# Editing a nanobody against a SnoaL-like polyketide cyclase

The target is a SnoaL-like polyketide cyclase from Chitinophaga, possibly just one domain of the protein.

Target sequence: MNKEIVKRFNEAFLEKGDLQAFDEIISPDFINHTAMPGISKGKDGILQLYRDVIQPALPDLRIEIYDMIAEGDTVVTRKAIIGTLHAPFMGMPGNGQQVIIPTIDIVKLKDGKYMEHWAERHIQQASI

Starting nanobody (VHH): EVQLVESGGGLVQAGGSLRLSCVASGIIFDFFLMAWYRQPPGNERDWVATIISSLLSSADSVKGRFTVSRDNAKNTLYLQMNSLEPEDTATYYCWDYDLDIWGQGTLVTVSS

Folding the sequences together gives this model.
């Protein structure tokens, strides 16, 4: 069940921009512990980052999930963010090149909703 | 090598304005995330404002008074500081997120 919720967040929200999926999955009490400086750690911060930064840079964004490990309320996902860069993003100039951004994230859920999130990315290793 | 150099600091009366500049040298491409921090005398470095692409954000203590902007053609990040208060006295630093590099800082002193 928790793996299916995390899969839905990646597929419906991140890839397709489904705001209803976002609203159902992210708790109003959500905390993103690895929010970028100047981005709210709450639910509104993820939405702002997605709409104003991620989607303009990667309008064809896809997620490829390699591993998902669930224990208790915790899900760890090893994945890649894949797309064509249309704007500067995470140290890359946005010259229309294809990129692959390896990512590991950790989500803690409560009552089927995202409560806490951590992520690490290998930005300097992005494909070019 | 990319280097960041701040300028524009100085002594200003409370209620006054200053514009800080942070010029990036080296190979130019549009920066993704840059930020201003400040270190008040005897205190730790505090976040002031961030620019990510076109998204702007600032700390509550400076909201409405400070504005971050940049000029990509000049590789320059700006901090417009208005309605300055003595509590704004600090050394101001610019920082690039992806490169994790800092400038040398520029001192702003706000007198009563």
């Amino acid at each position: 069940m928790n793996k299916e919720i995390v899969k839905r967040f990646n597929e419906a929200f991140l890839e397709k921009g489904d705001l209803q999926a976002f609203d159902e999955i992210i708790s109003p009490d959500f905390i993103n512990h690895t929010a970028m400086p100047g981005i709210s750690k709450g639910k509104d911060g993820i939405l702002q980052l997605y709409r104003d930064v991620i989607q303009p840079a990667l309008p064809d964004l896809r997620i490829e999930i390699y591993d998902m490990i669930a224990e208790g309320d915790t899900v760890v996902t090893r994945k890649a963010i894949i797309g064509t860069l249309h704007a500067p993003f995470m140290g890359m100039p946005g010259n229309g090149q294809q990129v692959i951004i390896p990512t590991i994230d950790i989500v803690k859920l409560k009552d089927g909703k995202y409560m806490e999130h951590w992520a690490e990315r290998h930005i300097q290793q992005a494909s070019i | 090598e990319v280097q960041l150099v701040e300028s524009g600091g100085g002594l200003v009366q409370a209620g006054g304005s200053l514009r800080l500049s942070c010029v990036a040298s080296g190979i130019i491409f549009d920066f993704f995330l840059m930020a201003w921090y400040r270190q008040p005398p005897g205190n730790e470095r505090d976040w002031v404002a961030t620019i990510i692409s076109s998204l702007l954000s600032s700390a509550d203590s400076v909201k409405g008074r400070f504005t971050v902007s940049r000029d990509n053609a000049k590789n320059t990040l700006y901090l417009q500081m208005n309605s300055l208060e003595p509590e704004d006295t600090a050394t101001y630093y610019c920082w690039d997120y992806d490169l994790d590099i800092w400038g040398q800082g520029t001192l702003v002193t706000v007198s009563s």

Numbering runs sequentially along each chain, without an antibody scheme. The target's site joins two loop segments, Met36 to Ile39 and Pro88 to Pro93, with the helical residues Gln48, Leu49, Asp52 and Val53. All three nanobody CDRs meet it, along with framework Trp47.

All structures and effects on binding here are computed, not measured. Each mutant is built on the best design so far and compared with it.

## p.Leu55Ile/p.Ser57Asn/p.Tyr97Met

Against the starting design, this mutant is predicted to bind worse. Originally, CDR2 Leu55 rests on target Ile39 and Gln48, CDR2 Ser57 hydrogen-bonds to the backbone of target Gly38, and CDR3 Tyr97 lies against target Pro37. Asparagine may be too long for that hydrogen bond, but the mutant yields no reliable structure to check.

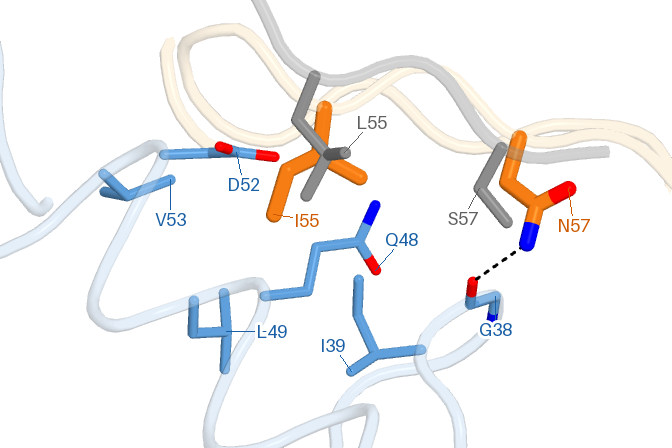
p.Leu55Ile/p.Ser57Asn near target Gly38, Ile39 and Gln48, with old side chains gray, new ones orange and target residues blue. Throughout, dashed lines are the polar contacts of just the one model drawn; only those that persist from model to model count as bonds in the text.

## p.Leu55Ile/p.Tyr97Asp

This variant is dropped, with weaker predicted binding. Ile55 keeps the leucine's partners and adds target Leu49, Asp52 and Val53, while Asp97 loses the tyrosine's hold on target Pro37. Neighboring contacts also rearrange. Replacing a ring with a small charged group beside proline may cost more than the isoleucine's wider reach returns.

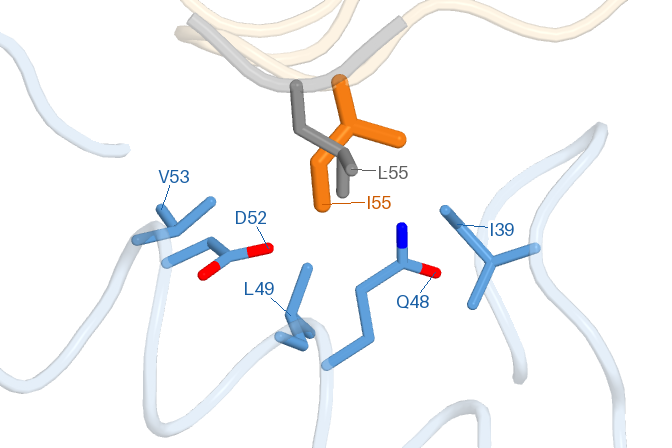
p.Leu55Ile with target Ile39, Gln48, Leu49, Asp52 and Val53.

## p.Leu33Asp/p.Thr50Glu/p.Tyr97Phe

The binder bearing these edits is expected to engage the target far less tightly, and its placement is uncertain. CDR1 Leu33 ordinarily touches target Met36, while CDR2 Thr50 nestles against target Pro37 and hydrogen-bonds to its backbone. Two carboxylates facing this nonpolar patch seem likelier culprits than the loss of the binder's Tyr97 hydroxyl.

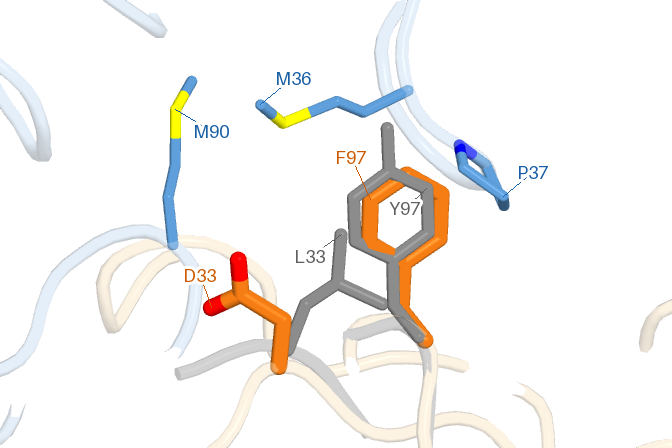
p.Tyr97Phe/p.Leu33Asp laid onto the earlier design's pose, near target Met36, Pro37 and Met90.

## p.Phe31Leu/p.Leu33Tyr/p.Leu55Val

Carrying these edits, the modelled complex appears far less stable, with no dependable arrangement. CDR1 Phe31 only grazes target Pro88 to begin with. Tyr33 might crowd target Met36, and the shorter Val55 might fall short of target Ile39 and Gln48.

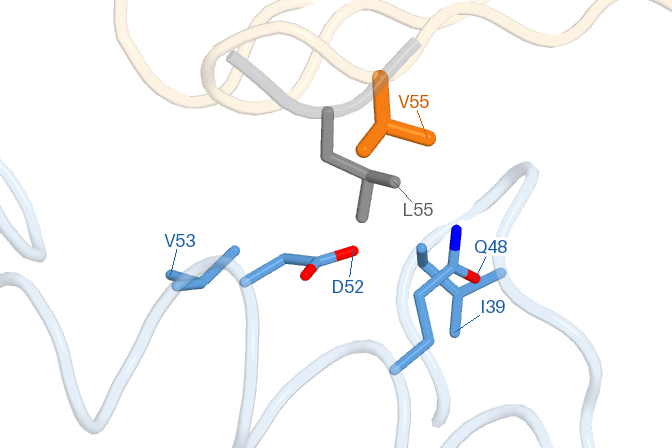
p.Leu55Val with target Ile39, Gln48, Asp52 and Val53.

## p.Thr50Ile/p.Ile52Tyr/p.Asp98Asn

This combination is likely a large setback for predicted binding. Ile50 lacks the hydroxyl suited to bonding with target Pro37, and Tyr52 puts a large ring where CDR2 Ile52 fits against target Ile39 and Val53. In CDR3, Asn98 neutralizes an aspartate beside target Met90 and Gly91. Without a trustworthy structure, the cause stays open.

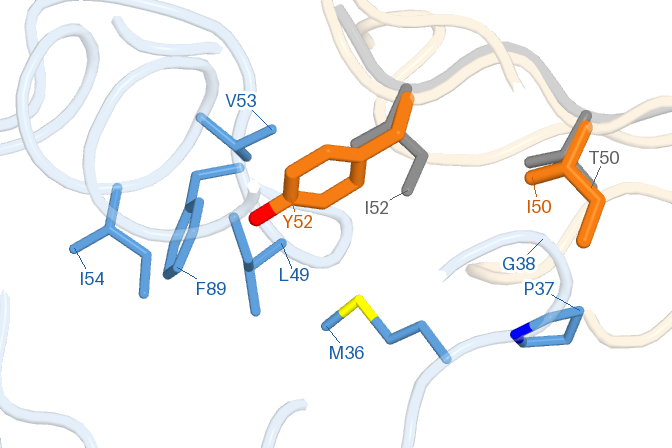
p.Ile52Tyr/p.Thr50Ile laid onto the earlier design's pose, near target Met36, Pro37, Val53 and Phe89.

## p.Asp98Val

This edit renders the binder stickier in the prediction and is carried forward. Asp98 sits against target Met90 and Gly91 and hydrogen-bonds to the glycine's backbone. Val98 gives up the bond but keeps both neighbors.

With only one edit, the credit is clear. A compact nonpolar group probably suits the methionine better than a carboxylate, which is costly to pull out of water. A hydrogen bond does not always repay that cost.

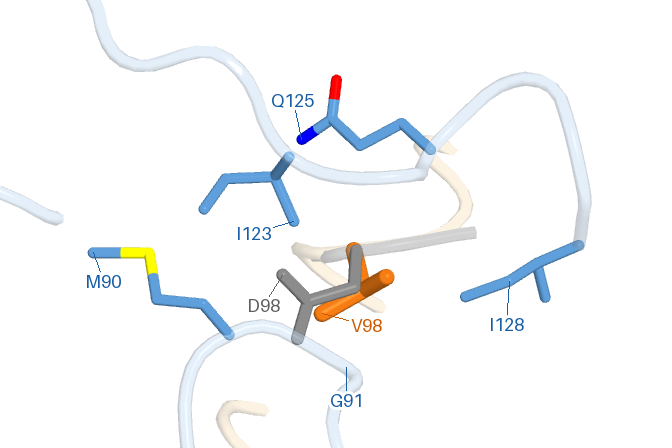
p.Asp98Val with target Met90 and Gly91.

## p.Phe29Tyr/p.Phe32Tyr/p.Thr50Ala

Against the best design so far, now carrying Val98, predicted binding is far worse and no clear binding mode emerges. In CDR1, Phe29 has no lasting target contact, but Phe32 sits among target Met36, Val53, Phe89 and Met90. Tyr32 may bury an unpaired hydroxyl in that greasy pocket, while Ala50 has no side-chain donor for target Pro37.

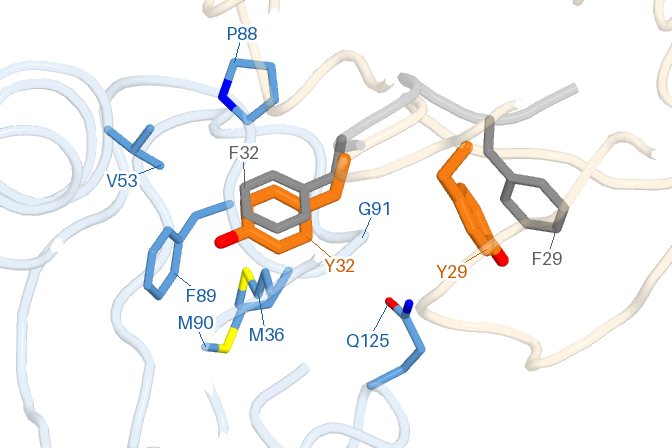
p.Phe32Tyr/p.Phe29Tyr near target Met36, Val53, Phe89 and Met90.

## p.Phe29Val/p.Ile52Trp

This variant is set aside, with much weaker predicted binding and an unresolved placement. The binder's Ile52 leans on target Val53, and tryptophan, like tyrosine earlier, may be too bulky there. Val29 could also unsettle CDR1, even though the phenylalanine it replaces does not grip the target.

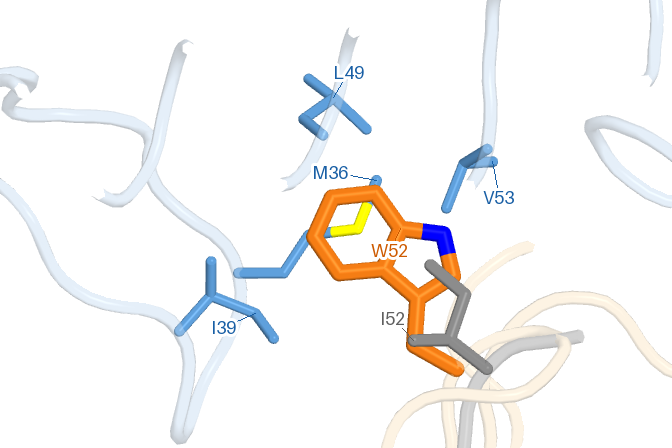
p.Ile52Trp with target Met36, Ile39, Leu49 and Val53.

## p.Phe32Met/p.Leu33Glu/p.Leu99Val

This binder is predicted to engage the target less tightly than the best design so far. Met32 loses the phenylalanine's hold on the pocket. Glu33 still touches target Met36 and adds target Met90, hydrogen-bonding to its backbone, while CDR3 position 99 goes from no steady contact to brushing target Gln125.

The binder shifts, bringing its Phe31 onto target Pro88 and Gly91 as its Asp30 and Tyr97 leave target Pro88 and Pro37, respectively. The new hydrogen bonds apparently cannot make up for the vacated pocket.

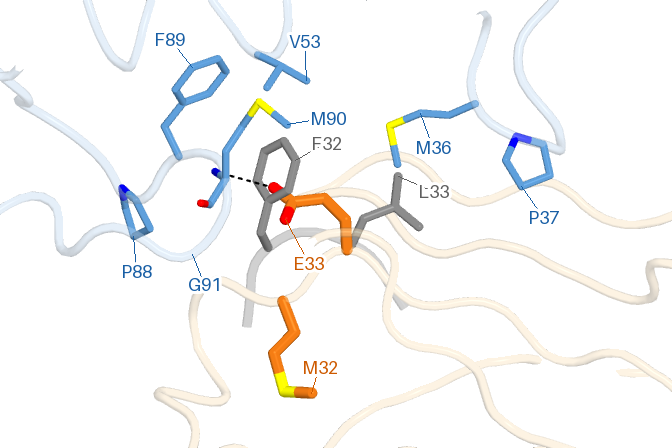
p.Phe32Met/p.Leu33Glu near target Met36, Val53, Phe89 and Met90.

## p.Asp30Val/p.Phe32Trp/p.Leu55Ile

With these edits, the computed complex appears more stable, and all three are kept. CDR1 position 30 moves from target Pro88 to Gly91, Met92 and Pro93, a surface that plausibly favors valine over a charge. Trp32 offers a larger ring to the same pocket residues. Ile55 adds target Ile39 to the leucine's current partners, Gln48 and Asp52.

Elsewhere, the binder's Trp47 gains target Pro37 as its Tyr97 loses it. The credit belongs to the group, and Ile55's presence in two earlier losing mutants shows why shared outcomes need care.

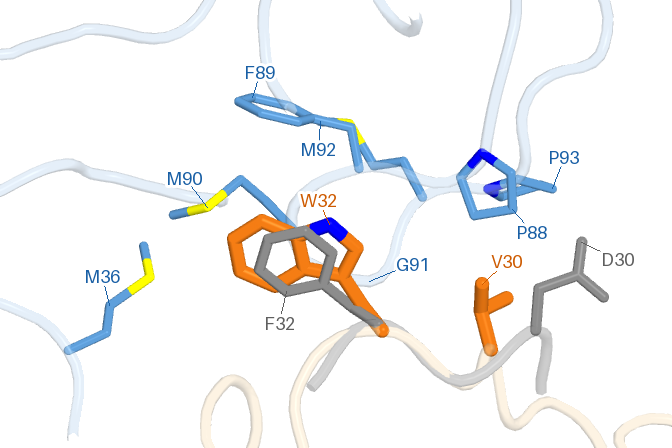
p.Phe32Trp/p.Asp30Val near target Met36, Phe89 and Met90 to Pro93.

## p.Leu33Val/p.Trp95Leu

This pair is likely a major setback, and the prediction cannot place the binder with confidence. Both edits shrink side chains covering one target loop: Leu33 over target Met36, and CDR3 Trp95 over target Pro37. Aromatic faces stack well on proline, so leucine may be a poor substitute.

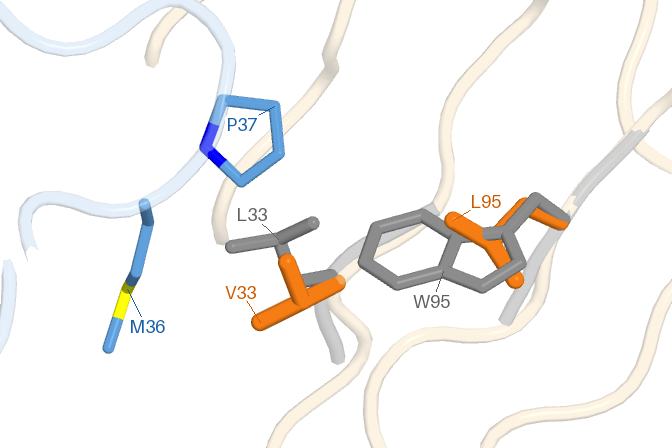
p.Leu33Val/p.Trp95Leu laid onto the earlier design's pose, with target Met36 and Pro37.

## p.Trp32Phe/p.Ser53Ala/p.Val98Leu

These edits make the binder far less sticky in the model, leaving its position in doubt. Phe32 returns a smaller ring to the pocket, and CDR2 Ala53 replaces a serine that skims target Asp52 and Val53. Leu98 may be too long against target Met90 and Gly91. Since Phe32 supports a defined interface in earlier designs, that reversal alone seems an incomplete explanation.

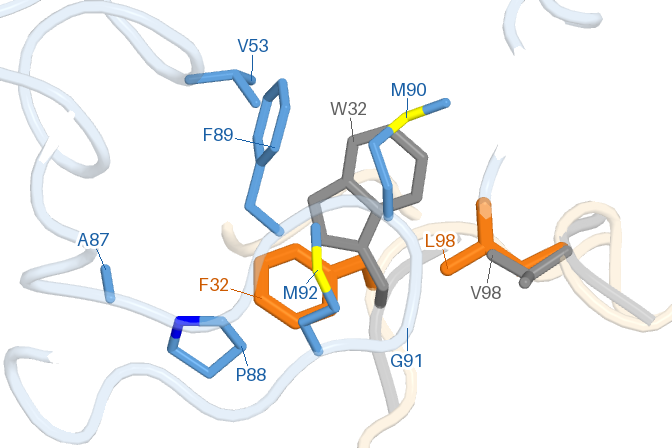
p.Val98Leu/p.Trp32Phe laid onto the earlier design's pose, near target Val53, Phe89, Met90 and Gly91.

## p.Ile28Asp/p.Ser53Ala

Against the best design so far, predicted binding is better, so both edits stay. Neither isoleucine nor aspartate at CDR1 position 28 holds the target, and Ala53 skims target Asp52 and Val53 just as serine does. The edited residues' contacts therefore do not explain the gain. It may be indirect, since the binder's Ile52 now reaches target Met36 and its Tyr97 regains target Pro37.

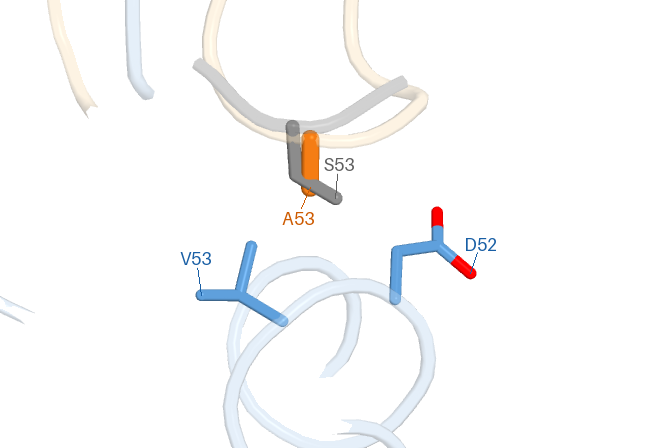
p.Ser53Ala with target Asp52 and Val53.

## p.Leu33Ile/p.Thr50Ser/p.Val98Tyr

This variant is discarded, with far poorer predicted binding and no convincing complex. Ile33 moves the branch point beside target Met36, and Ser50 keeps a hydroxyl but loses a methyl group near target Pro37. Tyr98 puts a large ring against target Met90 and Gly91. Crowding there is plausible, though the two subtler edits could matter too.

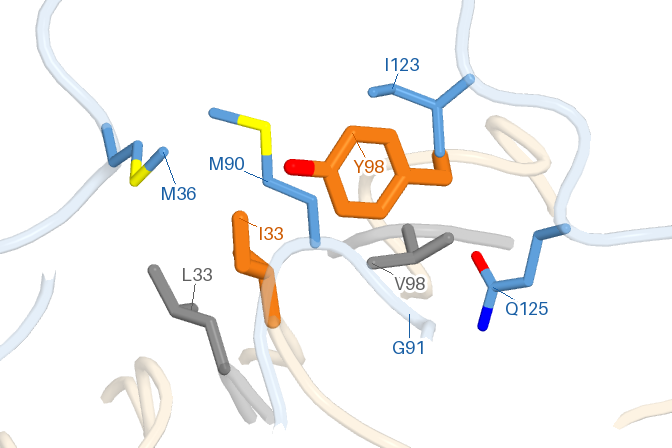
p.Val98Tyr/p.Leu33Ile near target Met36, Met90 and Gly91.

## p.Val30Leu/p.Ser54Ala/p.Tyr97Trp

This binder is expected to hold the target much less tightly than the best design so far. Leu30 adds target Met92 to the valine's current partners, Gly91 and Pro93, while CDR2 Ala54 loses the serine's faint touch on target Asp52. Trp97 keeps target Met36 but trades Pro37 for Met90.

The binder's Trp32 gains packing and a backbone hydrogen bond at target Pro88, and its Ile52 leaves target Met36. A loosened grip on the target's Met36–Pro37 stretch may contribute, but the contacts hardly explain so large a loss.

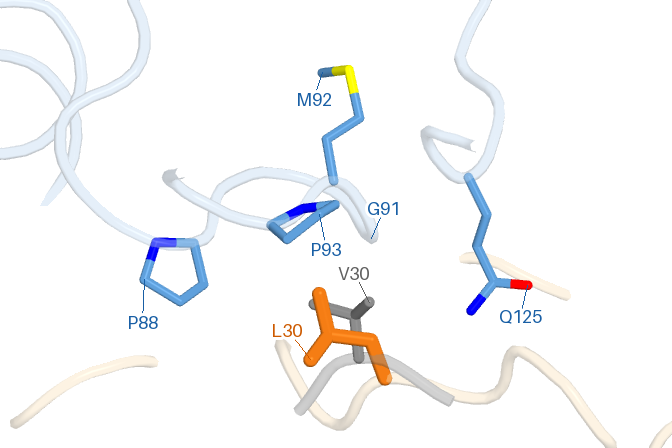
p.Val30Leu with target Pro88, Gly91, Met92 and Pro93.

## p.Asp28Ile/p.Ser54Gly/p.Tyr97Met

Carrying these edits, the predicted complex appears far less stable, and its geometry is unreliable. Ile28 reverses a kept edit that has no steady target contact, and Gly54 may make CDR2 more flexible near target Asp52. Met97 removes the ring lying on target Met36 and Pro37, as it does in the first mutant, which also loses.

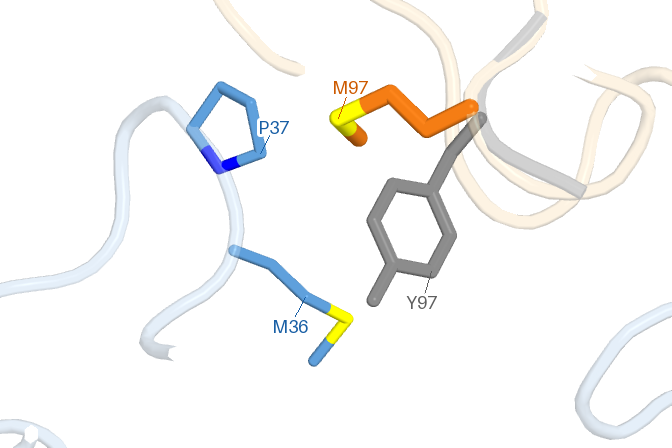
p.Tyr97Met laid onto the earlier design's pose, with target Met36 and Pro37.

## The best design

The best design overall carries p.Ile28Asp/p.Asp30Val/p.Phe32Trp/p.Ser53Ala/p.Leu55Ile/p.Asp98Val. It is predicted to bind far better than the start, through a confidently modelled interface.

Final sequence: EVQLVESGGGLVQAGGSLRLSCVASGIDFVFWLMAWYRQPPGNERDWVATIIASILSSADSVKGRFTVSRDNAKNTLYLQMNSLEPEDTATYYCWDYVLDIWGQGTLVTVSS

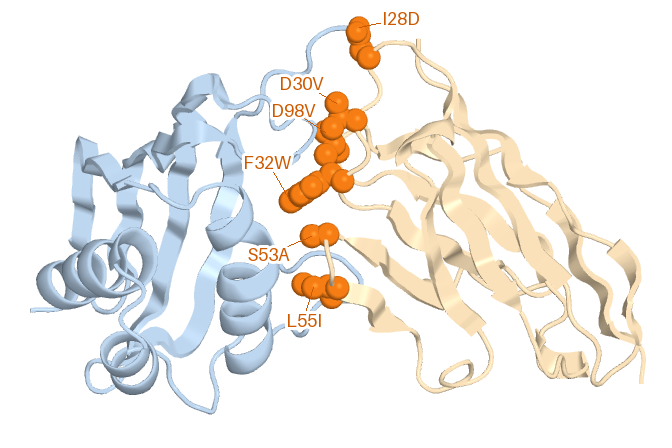
The whole final complex, with the target pale blue, the binder pale orange and side chains that differ from the start as orange spheres.

## What this target wants from a binder

The predictions favor a largely nonpolar, closely fitted surface. At binder position 32, that means a large aromatic, tryptophan in the best design, among target Met36, Val53, Phe89 and Met90. Compact valines at binder positions 30 and 98 cover the target loop from Met90 to Pro93, and isoleucines at binder positions 52 and 55 meet the helical patch.

On the target's Met36–Gly38 stretch, the predictions favor keeping the binder's Leu33, the rings of its Trp47, Trp95 and Tyr97, and its small hydroxyl-bearing Thr50 and Ser57, which bond to the target backbone. Every mutant altering binder position 33, 50 or 97 fares worse, though always alongside other edits.

The predictions argue against charges facing the target's methionines and Pro37, large rings at binder position 52, methionine or tyrosine at 32, and side chains larger than valine at 98. Only the benefit of Val98 over aspartate is isolated, so the other preferences remain inferences from edits made together.